# Side-chain replacements in a minibinder against a polyprenyl synthetase

The target is a polyprenyl synthetase family protein from Pseudomonadota.

Target sequence: MSADRNGPGDSPGRSRHQPDAIVARVNSVLEQHLKCHECKATRLHQALQYAVFNGGKRLRPLLVHAAGRALDISPELLDAPASAVELIHCYSLVHDDLPAMDDDDLRRGRPTLHLAYDEATAILTGDALQALAFQILGEHPALDRAEAARGRMIAILSRACGVDGMAGGQALDLSYEGKQPGIAELEAMYCQKTGALIRAAVTMPCALRPELEQTDGRTLARFGDCIGLAFQIRDDVLDVEGKTEVIGKPQGADQARNKPTWPALRSVEAANQRIDELVDEARSCLDRLGHNTDSLAWLATRMVNREF

Starting binder sequence: MSLEEQVEAVKAYAREVLRESEEKGDAKAASRMRQMLHALSEEDDQTLRTMVLPAIWYMERVRRR

In silico complex, binder last:
Amino acid sequence: MSADRNGPGDSPGRSRHQPDAIVARVNSVLEQHLKCHECKATRLHQALQYAVFNGGKRLRPLLVHAAGRALDISPELLDAPASAVELIHCYSLVHDDLPAMDDDDLRRGRPTLHLAYDEATAILTGDALQALAFQILGEHPALDRAEAARGRMIAILSRACGVDGMAGGQALDLSYEGKQPGIAELEAMYCQKTGALIRAAVTMPCALRPELEQTDGRTLARFGDCIGLAFQIRDDVLDVEGKTEVIGKPQGADQARNKPTWPALRSVEAANQRIDELVDEARSCLDRLGHNTDSLAWLATRMVNREF
Amino acid sequence: MSLEEQVEAVKAYAREVLRESEEKGDAKAASRMRQMLHALSEEDDQTLRTMVLPAIWYMERVRRR
């Protein structure tokens, strides 16, 4: 457990509860944005809260704040991008669970929104959450003194969730149902579907330090790409190992045939080797940043179960 | 009614639906109730407040099948 601290030279004396404080901040800011004192569409308003307060660990907001720490940006300036990226993430979960998409009844033991409410409400919830994310970036008072940063953050996030990012990645994922893409195609899809939003999370703070976009900004982008891909490959490995351990065999037939995963295309051993390669590159990124990278290292460790 | 009392009532209802599903041999419904009971035990208060009514609405649908 002492290895979990991972930064004996970290001078601020921040407790191991620092992530808890950031998560509490993120949840408080999200709660404020989701208040509606005069809303007539009360059922939709309830559904928005259901979608956002879903037990999520706020990984993407934590990445926003960790990148901001590496750039010496105060938390107040990060509230808008942290909230916005999380709202995009939440909308994607609601839409992905729909019958036309993944057709799921439960998510982490909770009824999916379309079963708790209905399909129309689920569609409208995703629509409203996406609009709210960009409304926050455009209107948040903390960014009033940083108008250029608003425009940049909106550009980063909209590209990350659009046809060349998350939505395009989901379309590719659906197109591979019942097929076997090559490993390079699978990784490209992972980078869009999952990785694009993670990359946006670590790069949106750079809009507040435009002089660093071509240096630290590029390094953060590469770090996000590496960790995002490794995170998804690790999820695939854990899924294979969890199902094998619990049931003994069901992962072989249905999941390999319906949806290709990284270990299914090669092996668990090769998947772990690929994760190690991505982790080595991510460590190099943290070395190049060289400043206040303790939070990024901590998050990366938890995301991919490797030391940073 | 306190949140804790509401959550316990929802869990009691989920256990009832679980028993019914097992008696009918509905393995999917039983698995889903077990997953929901786990989530109701593990989630924080903010998440639980959003779950109380939706969990009941979902379980009503399961029982009507």

All structures and binding outcomes here are computational predictions, not measurements.

## Candidate 1: Arg32→Asn

Replacing Arg32 with Asn in the binder's second helix is predicted to stabilize the complex. The arginine lies against target Asp105 and Leu106 and forms a salt bridge with the aspartate. Asparagine keeps the leucine contact and hydrogen bonds to Asp105 instead. Meanwhile, binder Lys28 takes up a salt bridge to Asp105, and binder Tyr58 loses contact with Leu106.

A short, neutral amide may fit this target loop more comfortably than a long, flexible arginine. The candidate becomes the running best.

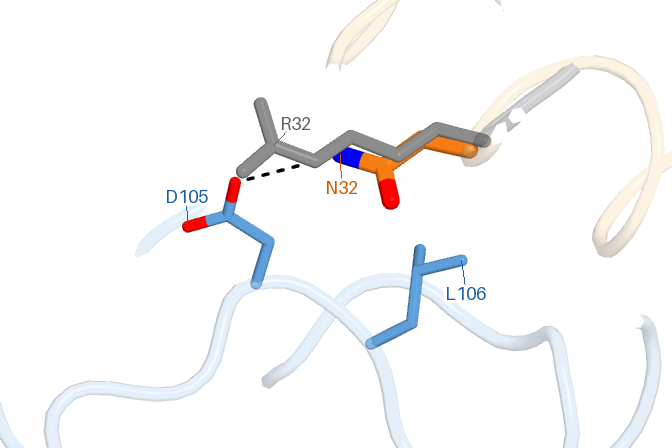
Arg32→Asn beside target Asp105 and Leu106, with the old side chain in gray, the new one in orange and target residues in blue. The close-ups each come from a single predicted structure, whose polar contacts are dashed; the discussion ignores those that don't recur across predictions.

## Candidate 2: Thr47→Val + Met51→Phe

Thr47→Val + Met51→Phe, both in the binder's third helix, leaves predicted affinity about the same. Valine retains threonine's contacts with target Asn54 and Arg110 but, lacking a hydroxyl, loses the hydrogen bond to the backbone of target Gly55. Phenylalanine rests against Arg110, as methionine does, and also reaches target Pro111.

The added packing may offset the lost bond, or neither may matter much. The pair is not kept.

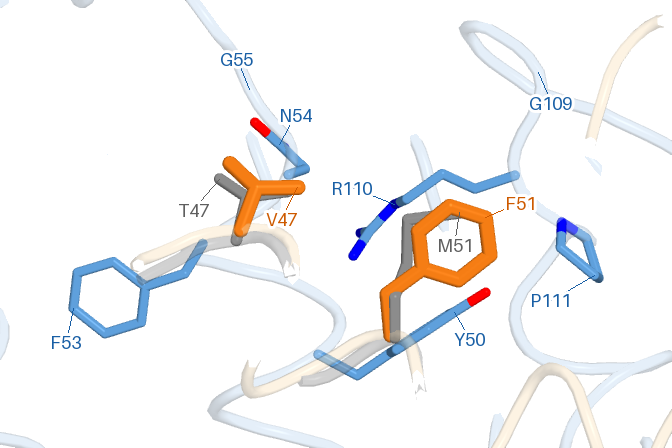
Thr47→Val + Met51→Phe, with target residues including Asn54, Gly55, Arg110 and Pro111.

## Candidate 3: Gln35→Asn + Glu43→Lys

By the score, Gln35→Asn + Glu43→Lys is level with the running best. In the second helix, Gln35 touches target Leu106 and Ile247, whereas the shorter asparagine reaches only Leu106. Glu43, in a binder loop, merely grazes target Gly55 and Arg108. Lysine there hydrogen bonds to the Arg108 backbone but brings two positive charges close together.

Binder Thr47 also loses contact with target Arg110, and binder Thr50 with target Gln49. Gains and losses may cancel, and neither replacement is carried forward.

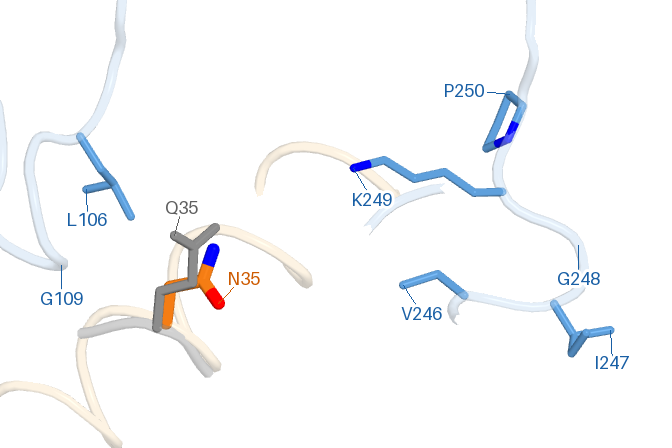
Gln35→Asn, with target Leu106, Gly109 and the stretch from Val246 to Pro250.

## Candidate 4: Lys28→Pro

Lys28→Pro, in the second helix, is predicted to be harmless but brings no gain. The lysine's salt bridge to target Asp105 disappears, and proline makes no lasting contact in its place.

This suggests that the bridge contributes little, as is common for exposed ion pairs, and that it is unlikely to explain the benefit of Arg32→Asn on its own. The running best keeps Lys28.

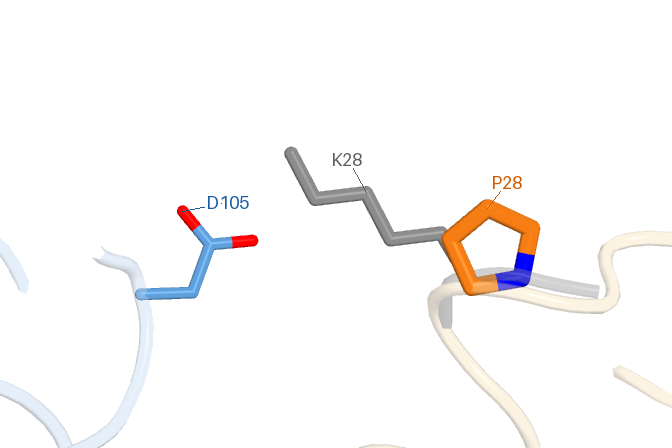
Lys28→Pro and target Asp105.

## Candidate 5: Pro54→Gly

With Pro54→Gly, the design is far less likely to bind, by the model. Binder Pro54 sits in the third helix against target Tyr50 and Tyr117. The glycine variant cannot be placed reliably on the target, so its contacts are unknown.

Proline offers a compact, nonpolar ring that suits aromatic neighbors. Glycine removes that surface and loosens the backbone, and either effect could account for the loss. Pro54 stays.

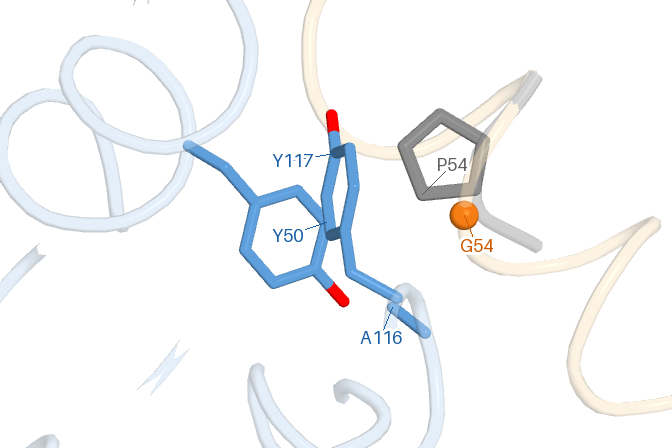
Pro54→Gly, with target Tyr50, Ala116 and Tyr117.

## Candidate 6: Gln46→Ser

Predicted affinity decreases when Gln46, in the third helix, becomes Ser. Glutamine lies against target Phe53, while serine has no consistent contact with the target.

A polar side chain can still provide packing surface, and serine is probably too short to reach the phenylalanine. The replacement is dropped.

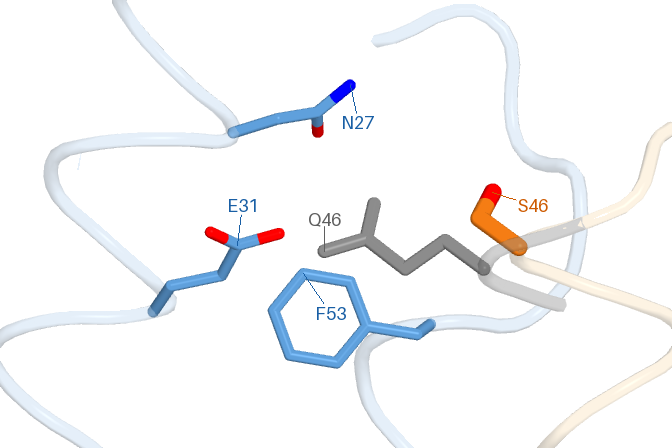
Gln46→Ser, with target Asn27, Glu31 and Phe53.

## Candidate 7: Arg61→His

Arg61→His is predicted to be harmful. From late in the third helix, arginine leans on target Leu115 and hydrogen bonds to its backbone. Histidine maintains neither interaction.

The likely reason is reach, since arginine carries its hydrogen bond donors on a much longer arm. The running best retains Arg61.

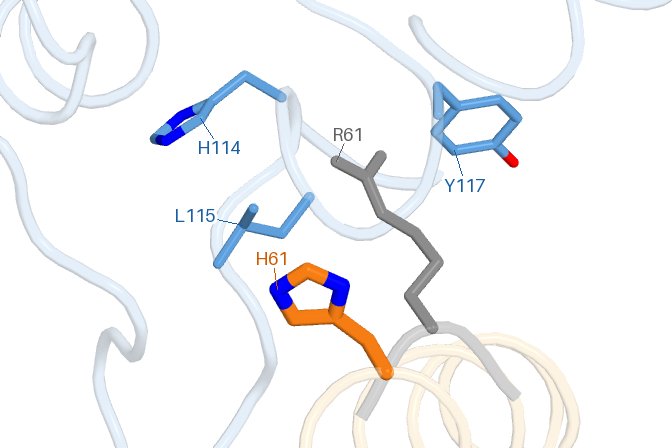
Arg61→His, with target His114, Leu115 and Tyr117.

## Candidate 8: Thr47→Val + Ala55→Ser

The third-helix pair Thr47→Val + Ala55→Ser is superior by the score. Valine again keeps the contacts with target Asn54 and Arg110 and gives up the hydrogen bond to target Gly55. Binder residue 55 only brushes target Pro111, whether it is alanine or serine. Elsewhere, binder Met36 gains contact with target Leu106, and binder Thr50 parts from target Gln49.

These contacts do not clearly explain the gain. Val47 gives no net benefit alongside Phe51 in candidate 2, and neither of the present replacements is tested alone, so the credit belongs to the pair. Both enter the running best.

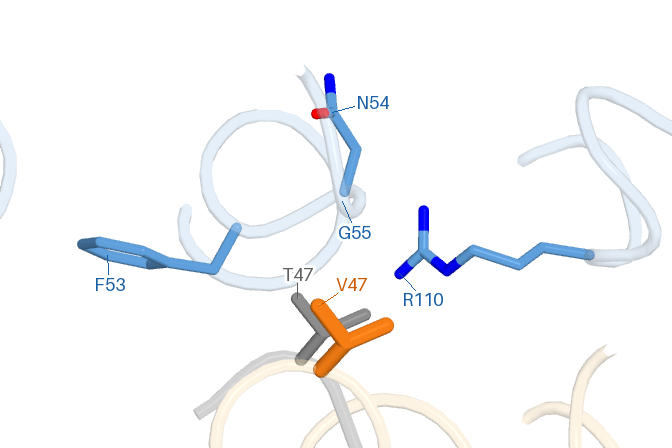
Thr47→Val, with target Phe53, Asn54, Gly55 and Arg110.

## Candidate 9: Glu23→Ala

Glu23→Ala makes essentially no difference to predicted affinity. The position lies in the binder's first helix, where neither side chain engages the target in a sustained way, so the charge appears unimportant to the interface. The running best is unchanged.

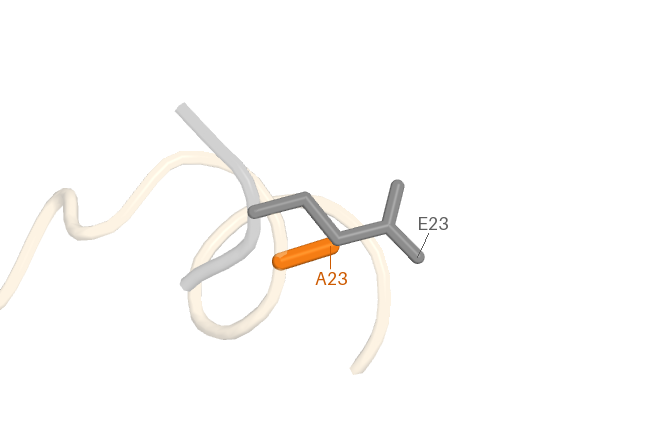
Glu23→Ala, with no target residue near enough to be drawn.

## Candidate 10: Met59→Ile

Predicted affinity increases with Met59→Ile. Neither residue at this third-helix position holds a contact with the target, yet the interface changes. Binder Pro54 gains contact with target Pro111, and binder Tyr58 now touches and hydrogen bonds to target Asp105. In exchange, Asp105 loses its salt bridge to binder Lys28 and its hydrogen bond to binder Asn32, and binder Gln35 leaves target Leu106.

The effect is presumably indirect: branched, less flexible isoleucine may alter how the binder's helices settle and present their side chains. Ile59 is carried forward.

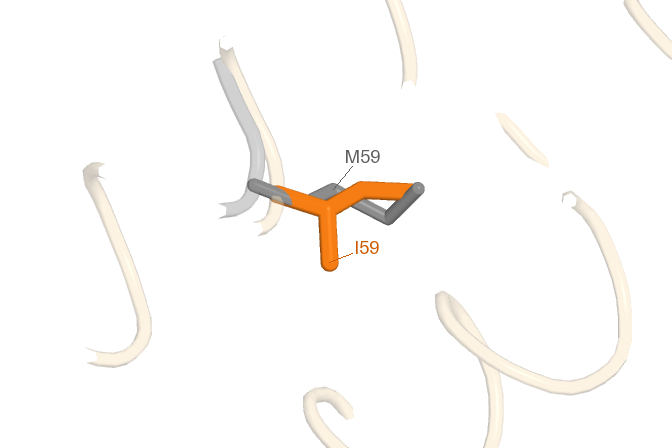
Met59→Ile, with the old binder laid onto the new pose and no target residue near enough to be drawn.

## Candidate 11: Arg65→Lys

Arg65→Lys is predicted to be neutral. The binder's C-terminal residue keeps its positive charge and has no persistent partner on the target in either form, so there is little for the interface to gain or lose. Arg65 remains.

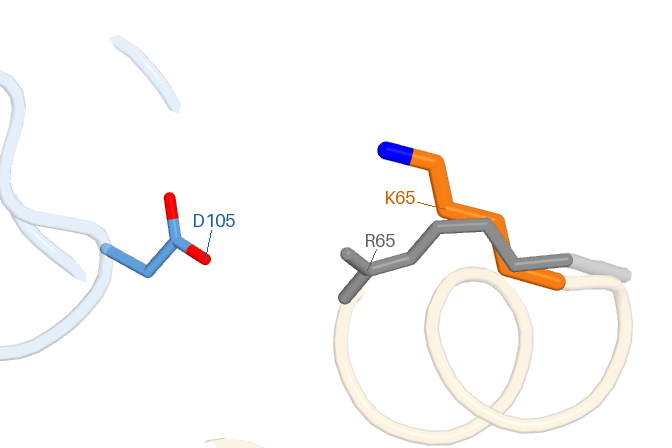
Arg65→Lys and target Asp105.

## Candidate 12: Asn32→Leu + Tyr58→His

Together, Asn32→Leu + Tyr58→His are predicted to destabilize the complex severely. In the running best, Asn32 touches target Leu106, while Tyr58 spans target Asp105, Leu106 and Leu115 and hydrogen bonds to the aspartate. No dependable bound arrangement emerges for the variant.

Histidine may be too small to bridge these residues, and leucine may sit poorly near the charged Asp105. The two effects cannot be separated, and both replacements are discarded.

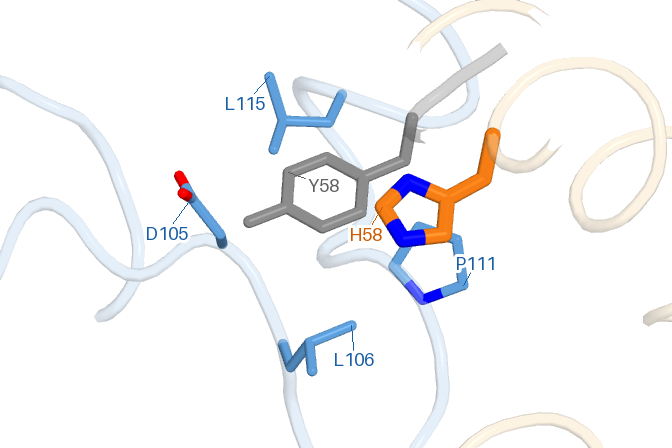
Tyr58→His, with target Asp105, Leu106, Pro111 and Leu115.

## Candidate 13: Pro54→Glu

Pro54→Glu is far inferior by the score. In the running best, the proline now nestles against target Pro111 and Ala116. Glutamate keeps the Pro111 contact and forms a salt bridge with target Arg110, but the binder shifts. Its Gln35 gains contacts with target Leu106 and Gly109, including a hydrogen bond to the glycine backbone, while its Met36, Ala39 and Thr50 lose target Pro111, Gly109 and Tyr50, respectively.

The new polar bonds apparently cannot repay the disrupted packing. Taken with the glycine result, this suggests that the site favors proline's compact, rigid, nonpolar shape. Pro54 is retained.

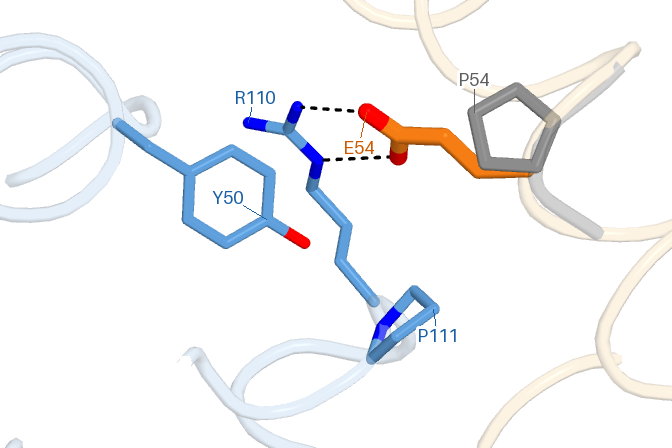
Pro54→Glu, with the old binder laid onto the new pose and target Tyr50, Arg110 and Pro111 drawn.

## Candidate 14: Val47→Ser + Thr50→Val

Val47→Ser + Thr50→Val makes binding less likely, by the model. Ser47 trades valine's packing against target Asn54 and Arg110 for hydrogen bonds to the backbone of target Phe53 and Gly55. One helical turn along, binder Thr50 touches target Tyr50 and hydrogen bonds to Arg110. Val50 touches target Gln49, Tyr50 and Phe53 but cannot make that bond.

Binder Lys28 and Asn32 regain their interactions with target Asp105, and binder Gln35 returns to target Leu106. However, binder Pro54 loses target Pro111 and Ala116, and binder Tyr58 loses its hydrogen bond to Asp105. Much of the rearrangement seen with Met59→Ile is thus undone. That, or the release of Arg110, may explain the decline, though neither replacement can be blamed alone. The pair is not kept.

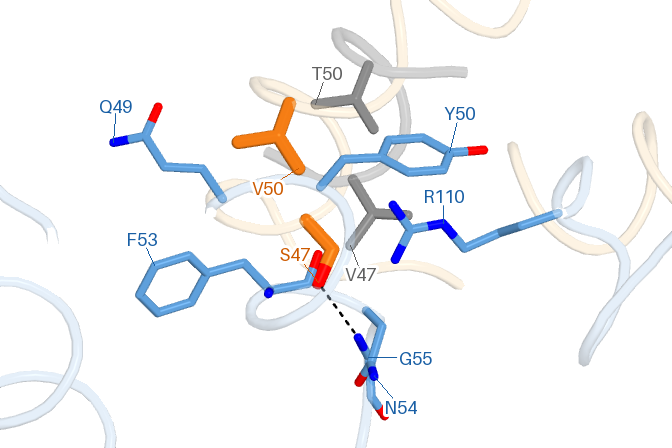
Val47→Ser + Thr50→Val, with target Gln49, Tyr50, Phe53, Asn54, Gly55 and Arg110.

## Arg32→Asn + Thr47→Val + Ala55→Ser + Met59→Ile

The best design overall is candidate 10, which carries these four replacements. It is far superior to the starting binder by the score, and its interface is predicted with confidence.

Final binder sequence: MSLEEQVEAVKAYAREVLRESEEKGDAKAASNMRQMLHALSEEDDQVLRTMVLPSIWYIERVRRR

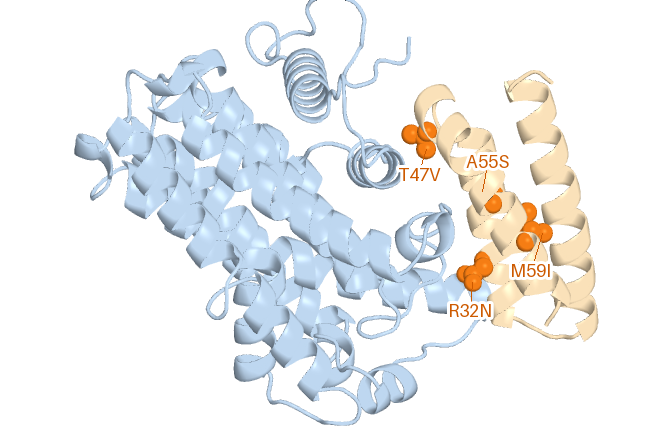
The whole final complex, with the target in pale blue, the binder in pale orange and the side chains that differ from the start as orange spheres.

The predictions favor a binder whose second and third helices fit closely against the target loop from Asp105 to Pro111. In the second helix, compact, polar Asn32 meets target Leu106, while nonpolar Met36 and small Ala39 cover target Pro111 and Gly109. In the third, Val47 and Met51 supply nonpolar surface to target Arg110, and Thr50 hydrogen bonds to it. The ring of Pro54 fits against target Pro111 and Ala116, and Tyr58 offers an aromatic surface to target Leu106 and Leu115 and a hydrogen bond to Asp105.

The predictions also favor Ile59 away from the contact surface and Ser55 together with Val47. They prefer the long Gln46 and Arg61 to the shorter residues tried, although neither is among the final design's main contacts. They argue most strongly against glycine or glutamate at binder position 54 and against Leu32 with His58, and also against Ser47 with Val50. On this surface, they favor preserving close packing over adding a salt bridge or hydrogen bond at its expense.